Designing an antibody against Lmo1659

The target is the bacterial protein Lmo1659, or possibly one domain of it. Its binding site consists mostly of loops, with some strand residues.

Target sequence: MITYYFNNKADDKGRHEVHERTCRYLPENKTEIGVFSSCQDAIRQAKLQHFQKEFDGCFWCSRSCHKG

Starting antibody Fv: VH: EVQLVESGGGLVQPGGSLRLSCAASGFTFSSYNMNWVRQAPGKGLEWVGEIYKKSSFYTTHYAESVKGRFTISRDDSKNSLYLQMNSLKTEDTAVYYCARTPFTVVGGKIKILKDHPWGQGTTVTVSS VL: DIVMTQTPLSLSVTPGQPASISCKSSQSLLHKKAKPLFNWVLQKPGQSPQRLIYEVSKRASGVPDRFSGSGSGTDFTLKISRVEAEDVGVYYCMQSPLTTTFGQGTKLEIK

Co-folded model of the target and the binder:
């Protein structure tokens, strides 16, 4: 289990990138989601807490959740 | 002008310990990830490990060859990077360099740095 | 981990002649949202390493235009159009997307 964050700034497709706490590409301007065993669970919780936001997994640390 | 200066190298017996330091100047040290890289005599460059900046929680990563024996730390108030080496082996004999990671993340985007500063190195010799 | 394989491991070149060094990565270094984190580094005799090329093809400050880099995906090349005596040393490819990894090095000597 690891802490997940999302970038407060959306990308060019309006999605907020989700990162593990240990990600080399972790943004400075971020919001903590919580502790999860997968990026899928982290994104599910982030959508519940921030229903107007869209999310994408980081290509490097959350590849299975990465849409592009 | 960006400068990195390593110190603390020396001769040590197998099983011993040594602490290396790297003094940084000419840039905002706290804004960058930092690395240790080594070079054994007559061999190529080998990455040892990296420590992240404060906003990335000072996360550390290590090469498998040193994991559990070496610890990277930093003191942003002193612009200093450290390498604590324990349980030293003869294969740890090398020149040790500190180096700034050649990119940073700004606003969620990778900013590649034009300069990639390296120190001049400090020599560690592990022998009986 | 990404493995970087350089060829050749040594070169002996007549001054004024071209040289070419190849580096192959075990995984693609491409990412559509990020610039390639691929570099060439030179270590001249008795000196610390210094970067020659960043972002695959961009020359670092003070690097002569006789040095050029190219490549994509897994295959990268450094070319020196006219080798000079000051170019002697060991050339390393270096990648950084996950961790930092170096090639084995290519020693360039003058005939």
């Amino acid at each position: 289990m690891i802490t997940y964050y999302f970038n407060n700034k959306a990308d060019d497709k309006g999605r907020h990138e989700v990162h593990e706490r240990t990600c080399r590409y972790l943004p400075e301007n971020k919001t903590e989601i919580g502790v999860f065993s997968s990026c899928q669970d982290a994104i599910r919780q982030a959508k519940l807490q921030h229903f107007q936001k869209e999310f994408d997994g980081c290509f490097w640390c959350s590849r299975s959740c990465h849409k592009g | 002008e960006v400068q990195l200066v390593e110190s603390g190298g020396g001769l040590v017996q197998p099983g011993g310990s040594l602490r290396l330091s790297c003094a940084a100047s000419g840039f905002t040290f706290s804004s960058y990830n930092m690395n240790w890289v080594r070079q054994a005599p007559g061999k190529g460059l080998e990455w040892v490990g990296e420590i992240y900046k404060k906003s990335s929680f000072y996360t550390t990563h290590y090469a498998e060859s040193v994991k559990g024996r070496f610890t990277i730390s930093r003191d942003d108030s002193k612009n200093s990077l450290y390498l604590q080496m324990n349980s030293l082996k003869t294969e740890d004999t090398a020149v040790y360099y500190c180096a700034r990671t050649p990119f940073t993340v700004v606003g969620g985007k990778i900013k590649i740095l034009k300069d990639h500063p390296w120190g001049q190195g400090t020599t560690v010799t592990v022998s009986s | 981990d990404i493995v970087m394989t350089q060829t050749p491991l040594s070169l002996s070149v007549t001054p004024g002649q071209p040289a070419s060094i190849s580096c192959k990565s075990s995984q693609s270094l491409l990412h559509k949202k990020a610039k390639p984190l691929f570099n060439w580094v030179l270590q001249k005799p008795g000196q610390s390493p210094q970067r020659l090329i960043y972002e695959v093809s961009k020359r670092a400050s003070g690097v002569p235009d006789r040095f050029s880099g190219s490549g994509s995906g897994t295959d990268f090349t450094l070319k020196i159009s006219r080798v000079e005596a000051e170019d002697v040393g060991v050339y390393y490819c270096m990648q950084s997307p996950l961790t930092t990894t170096f090639g084995q090095g290519t020693k360039l000597e003058i005939k």

The site centres on the R21 to N29 loop, along with F59 and W60. Target residues have no prefix, while H: and L: mark the antibody's heavy and light chains, each numbered sequentially. All structures and changes in binding here come from computation, not experiment. Each round makes swaps in the current lead, initially the starting design, and is ranked against it.

1. Problem: How do H:T101W, H:F103Y, L:H31W and L:S96W fare together? Solution: The design ranks worse. H:W101 packs against R24 and L:W31 adds W60, but H:Y103 keeps only Y25, losing R24, and L:K33 leaves G68. No single swap can be blamed.

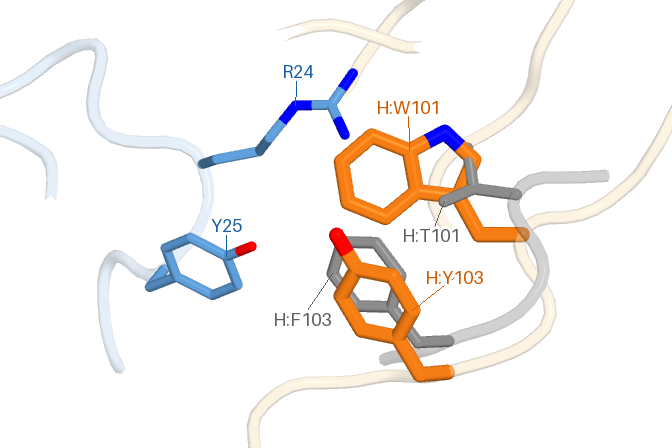
H:F103Y and H:T101W beside R24 and Y25, with old side chains gray, new ones orange and target residues blue. In every panel, a dashed line is a polar contact in that particular model; a bond that most other predictions lack is treated as absent in the text.

2. Problem: What follows from H:F57N with L:P97M? Solution: This pair ranks worse. H:F57 lies against Y5, R21, L26 and K30, whereas asparagine reaches only R21. Its hydrogen bonds there probably cannot replace the ring's broad packing. L:M97 keeps proline's contacts but may also contribute.

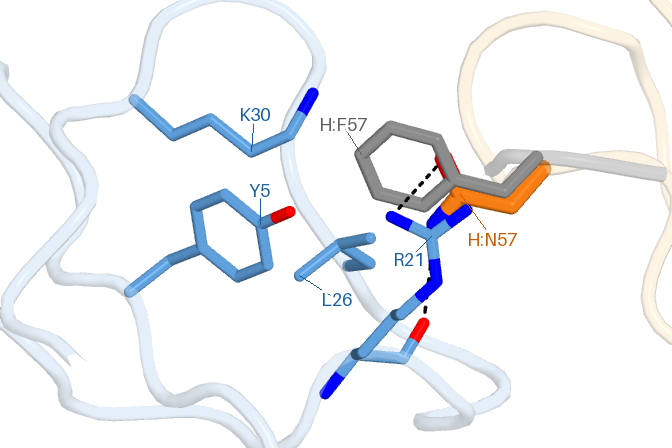
H:F57N with Y5, R21, L26 and K30.

3. Problem: Where do H:S55K, H:F57R, H:I110V and L:S96Y leave the design? Solution: It ranks far worse. The complex cannot be modelled reliably, so new contacts are unknown. Placing positive charges where the old residues met R21 and K30 may cause repulsion.

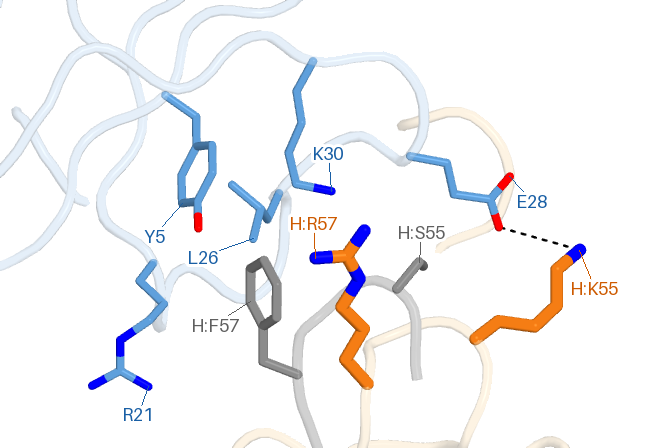
H:F57R and H:S55K with Y5, R21, L26, E28 and K30.

4. Problem: What about H:N33F, H:T59G, L:L30Y and L:P97S? Solution: The combination ranks far worse. Neither new ring finds a stable partner, and H:G59 gives up most of threonine's contact with T22. L:S97 retains proline's contacts, but the antibody shifts, separating H:S55 from E28 and K30, and H:F57 from Y5. Gains elsewhere apparently fail to compensate.

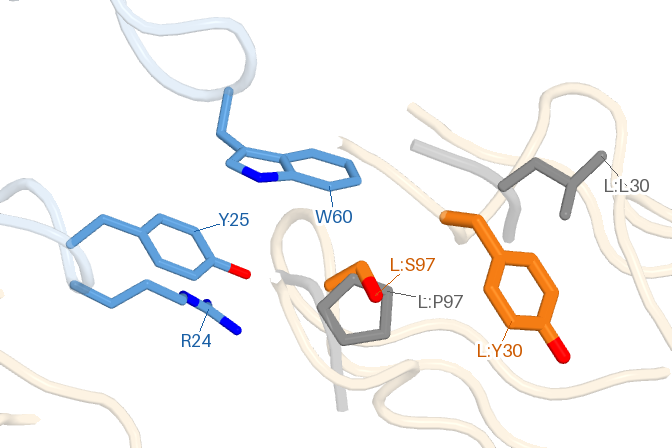
L:P97S and L:L30Y with R24, Y25 and W60.

5. Problem: How do H:Y52W, H:S56T, H:F103I and L:S96Y compare with the current lead? Solution: They rank far worse. H:Y52, H:F103 and L:S96 all contact R24 in the lead, so reshaping its surroundings may be responsible, though no dependable structure confirms this.

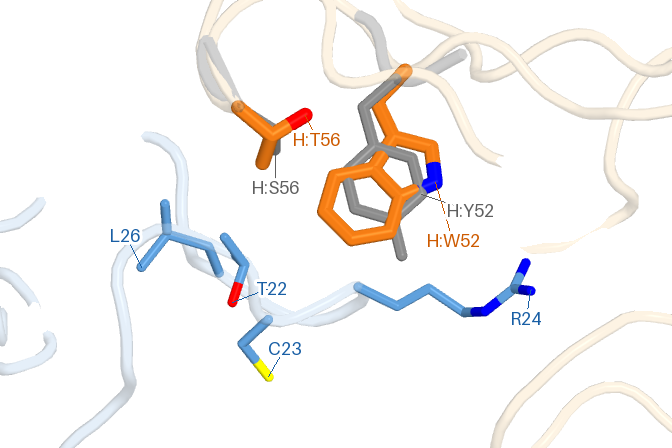
H:Y52W and H:S56T with T22, C23, R24 and L26.

6. Problem: What do H:N33H and L:L29F do? Solution: The pair ranks better and joins the current lead. Where asparagine only grazes R24, histidine hydrogen-bonds to its backbone. L:F29 reaches W60, which leucine does not, and L:S96 gains a backbone hydrogen bond to Y25. Either swap, or both, could explain the gain.

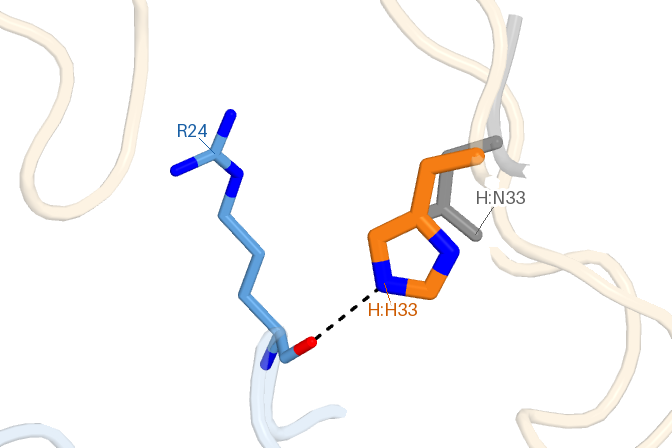
H:N33H beside R24.

7. Problem: What comes of H:K53R, H:S56V, H:F57D and L:A34L? Solution: This variant ranks far worse. Salt bridges form from H:R53 to E28 and H:D57 to R21, and the other swaps add packing. However, H:D57 abandons Y5, L26 and K30, and H:S55 loses its bond to K30. Those losses seem to outweigh the additions.

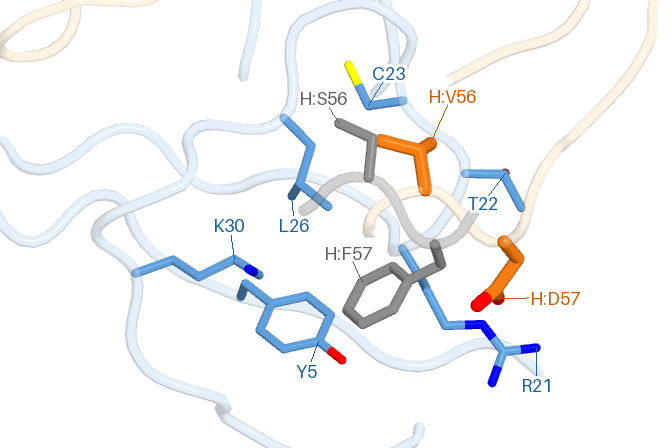
H:F57D and H:S56V with Y5, R21, T22, C23, L26 and K30.

8. Problem: How does L:P97G fare alone? Solution: It ranks about the same, so the lead keeps proline. Glycine preserves the backbone hydrogen bond to Y25 but loses W60. L:H31 now meets that ring, perhaps compensating.

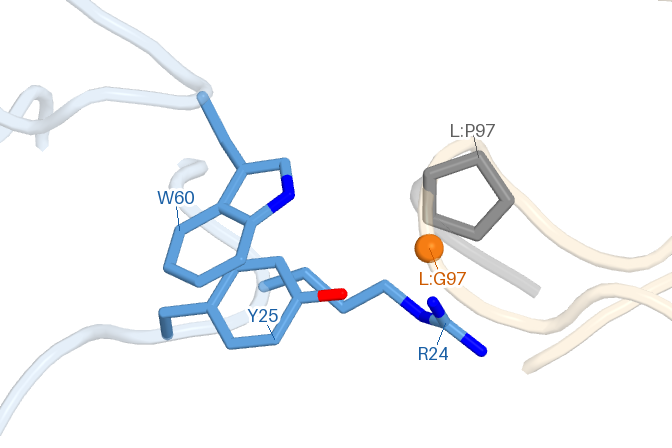
L:P97G with R24, Y25 and W60.

9. Problem: What happens with H:V105E? Solution: The design ranks better and becomes the current lead. Valine rests on Y25, whereas the longer glutamate lies against P27 and hydrogen-bonds to the E28 backbone. These contacts apparently outweigh repulsion from E28's nearby negative charge.

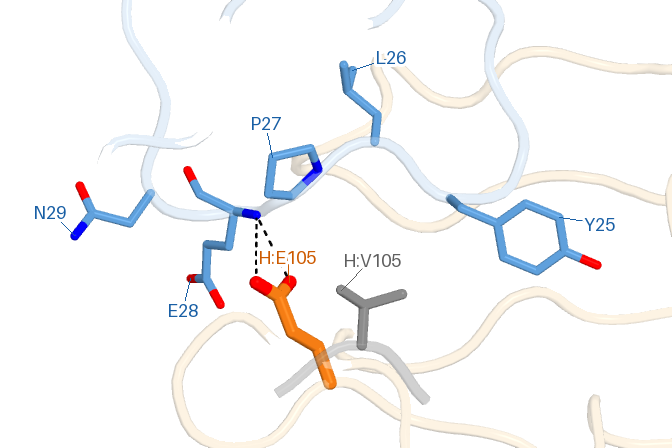
H:V105E with Y25, L26, P27, E28 and N29.

10. Problem: Where does L:P97I rank? Solution: Worse than the current lead. Like proline, isoleucine touches W60 and makes a backbone hydrogen bond to Y25, so the contacts leave this result unexplained.

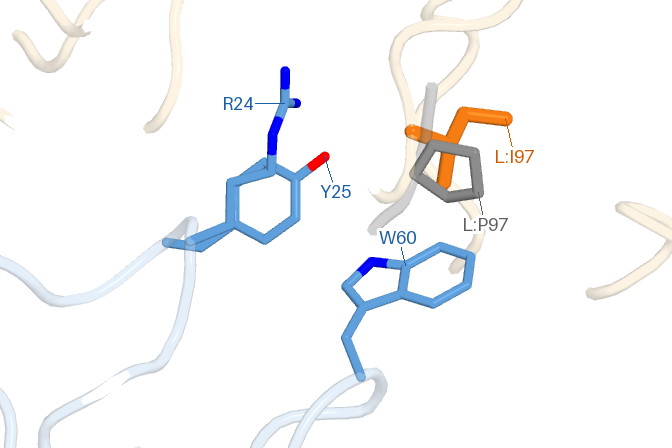
L:P97I with R24, Y25 and W60.

11. Problem: How about H:S55D, H:S56D, L:H31Y and L:K33N? Solution: Together they rank far worse. The antibody's placement becomes uncertain. The aspartates may repel E28, which H:S55 touches in the lead, while the light-chain swaps could disturb contacts with F59 and G68.

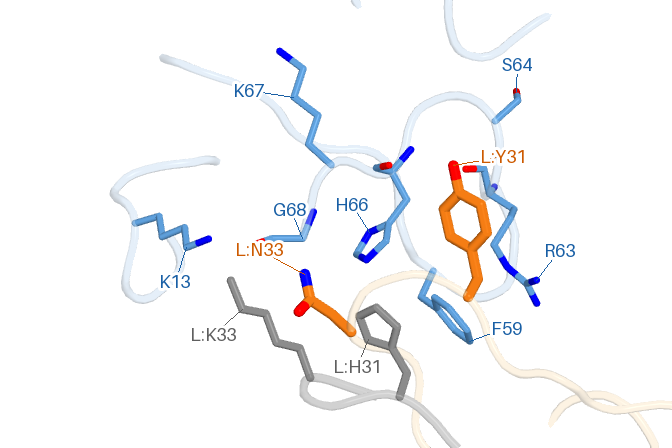
L:K33N and L:H31Y overlaid on the earlier design's pose, with K13, F59, R63, S64, H66, K67 and G68.

12. Problem: What does H:T101K do? Solution: This single swap ranks far worse. Threonine just brushes R24, and lysine makes no lasting target contact. Meanwhile H:H33, H:F103 and L:S96 lose interactions with R24. A larger side chain probably disturbs this pocket, as tryptophan may in round 1, and positive charge could add repulsion.

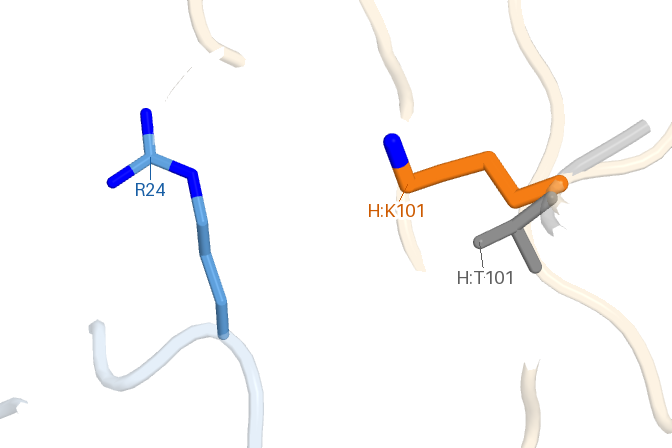
H:T101K beside R24.

13. Problem: How do H:Y52R and H:K109R fare? Solution: They rank far worse. In the lead, H:Y52 lies against R24 and H:K109 forms a salt bridge with D12. The variant yields no trustworthy structure, so repulsion between H:R52 and R24 is only a possibility.

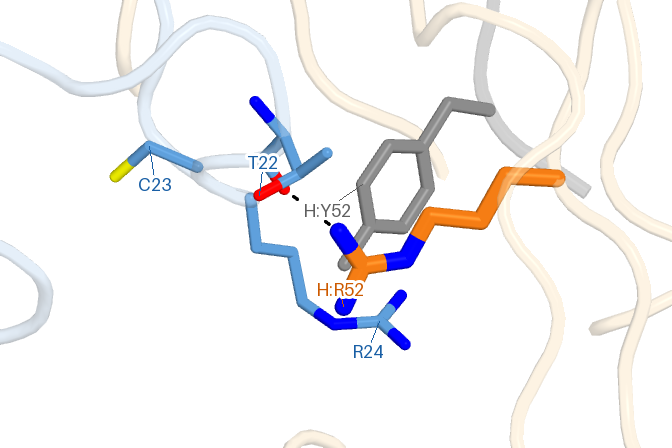
H:Y52R with T22, C23 and R24.

14. Problem: What follows from H:F57L with H:G107L? Solution: The result ranks far worse. H:L57 keeps Y5, R21 and L26 but misses K30. H:L107, like glycine, only skims K9, yet nearby H:K109 loses its salt bridge to D12. Either loss could matter.

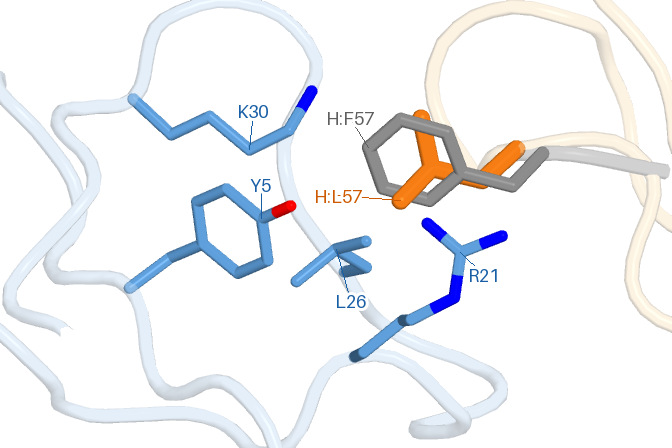
H:F57L with Y5, R21, L26 and K30.

15. Problem: What comes of L:K35L, L:S96G, L:P97G and L:T100D? Solution: The set ranks better and is carried forward. Unlike threonine, L:D100 engages R24, forming a salt bridge. L:G97 leaves W60 but takes over L:S96's backbone hydrogen bond to R24 and keeps its own to Y25. L:L35 makes no firm contact, while L:K33 gains a salt bridge to E17. Pairing R24 with another acid plausibly helps, but that swap is never tested alone.

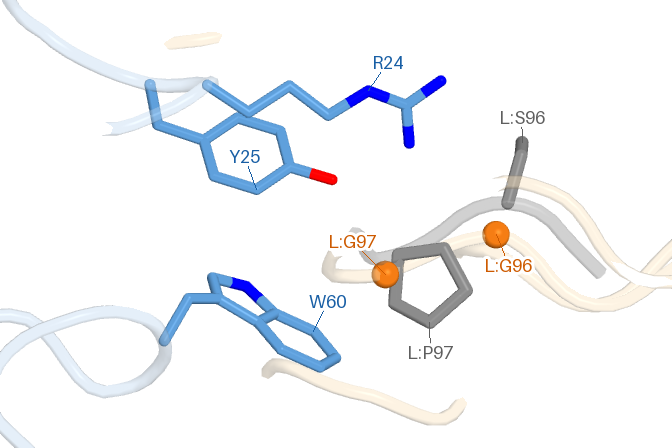
L:P97G and L:S96G with R24, Y25 and W60.

The best design overall is that of round 15, which ranks far better than the start and has a confidently predicted interface. It carries H:N33H, H:V105E, L:L29F, L:K35L, L:S96G, L:P97G and L:T100D.

Final sequence: VH: EVQLVESGGGLVQPGGSLRLSCAASGFTFSSYHMNWVRQAPGKGLEWVGEIYKKSSFYTTHYAESVKGRFTISRDDSKNSLYLQMNSLKTEDTAVYYCARTPFTEVGGKIKILKDHPWGQGTTVTVSS VL: DIVMTQTPLSLSVTPGQPASISCKSSQSFLHKKALPLFNWVLQKPGQSPQRLIYEVSKRASGVPDRFSGSGSGTDFTLKISRVEAEDVGVYYCMQGGLTDTFGQGTKLEIK

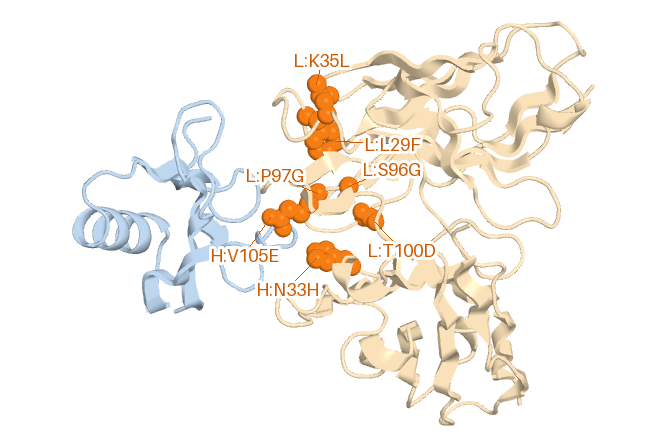
The final complex, with the target pale blue, the antibody pale orange and side chains that differ from the start as orange spheres.

The predictions favor a binder built around R24: acids at H:E50 and L:D100 for its charge, rings at H:Y52 and H:F103 for packing, and hydrogen bonds from H:H33 and the L:G97 backbone. Nearby, they favor aromatic H:F57 across Y5, R21, L26 and K30, small H:S55 beside K30, and H:E105 reaching the E28 backbone. Nonpolar H:I110 covers Y25, while L:A34, L:L37 and L:L98 cover W60. H:K109 and L:K33 supply positive partners for D12 and E17.

The clearest swaps to avoid are H:T101K and L:P97I, each tested alone. Replacing H:F57 or H:Y52, or putting a large ring in place of L:S96, also consistently accompanies worse predicted binding, though always alongside other swaps.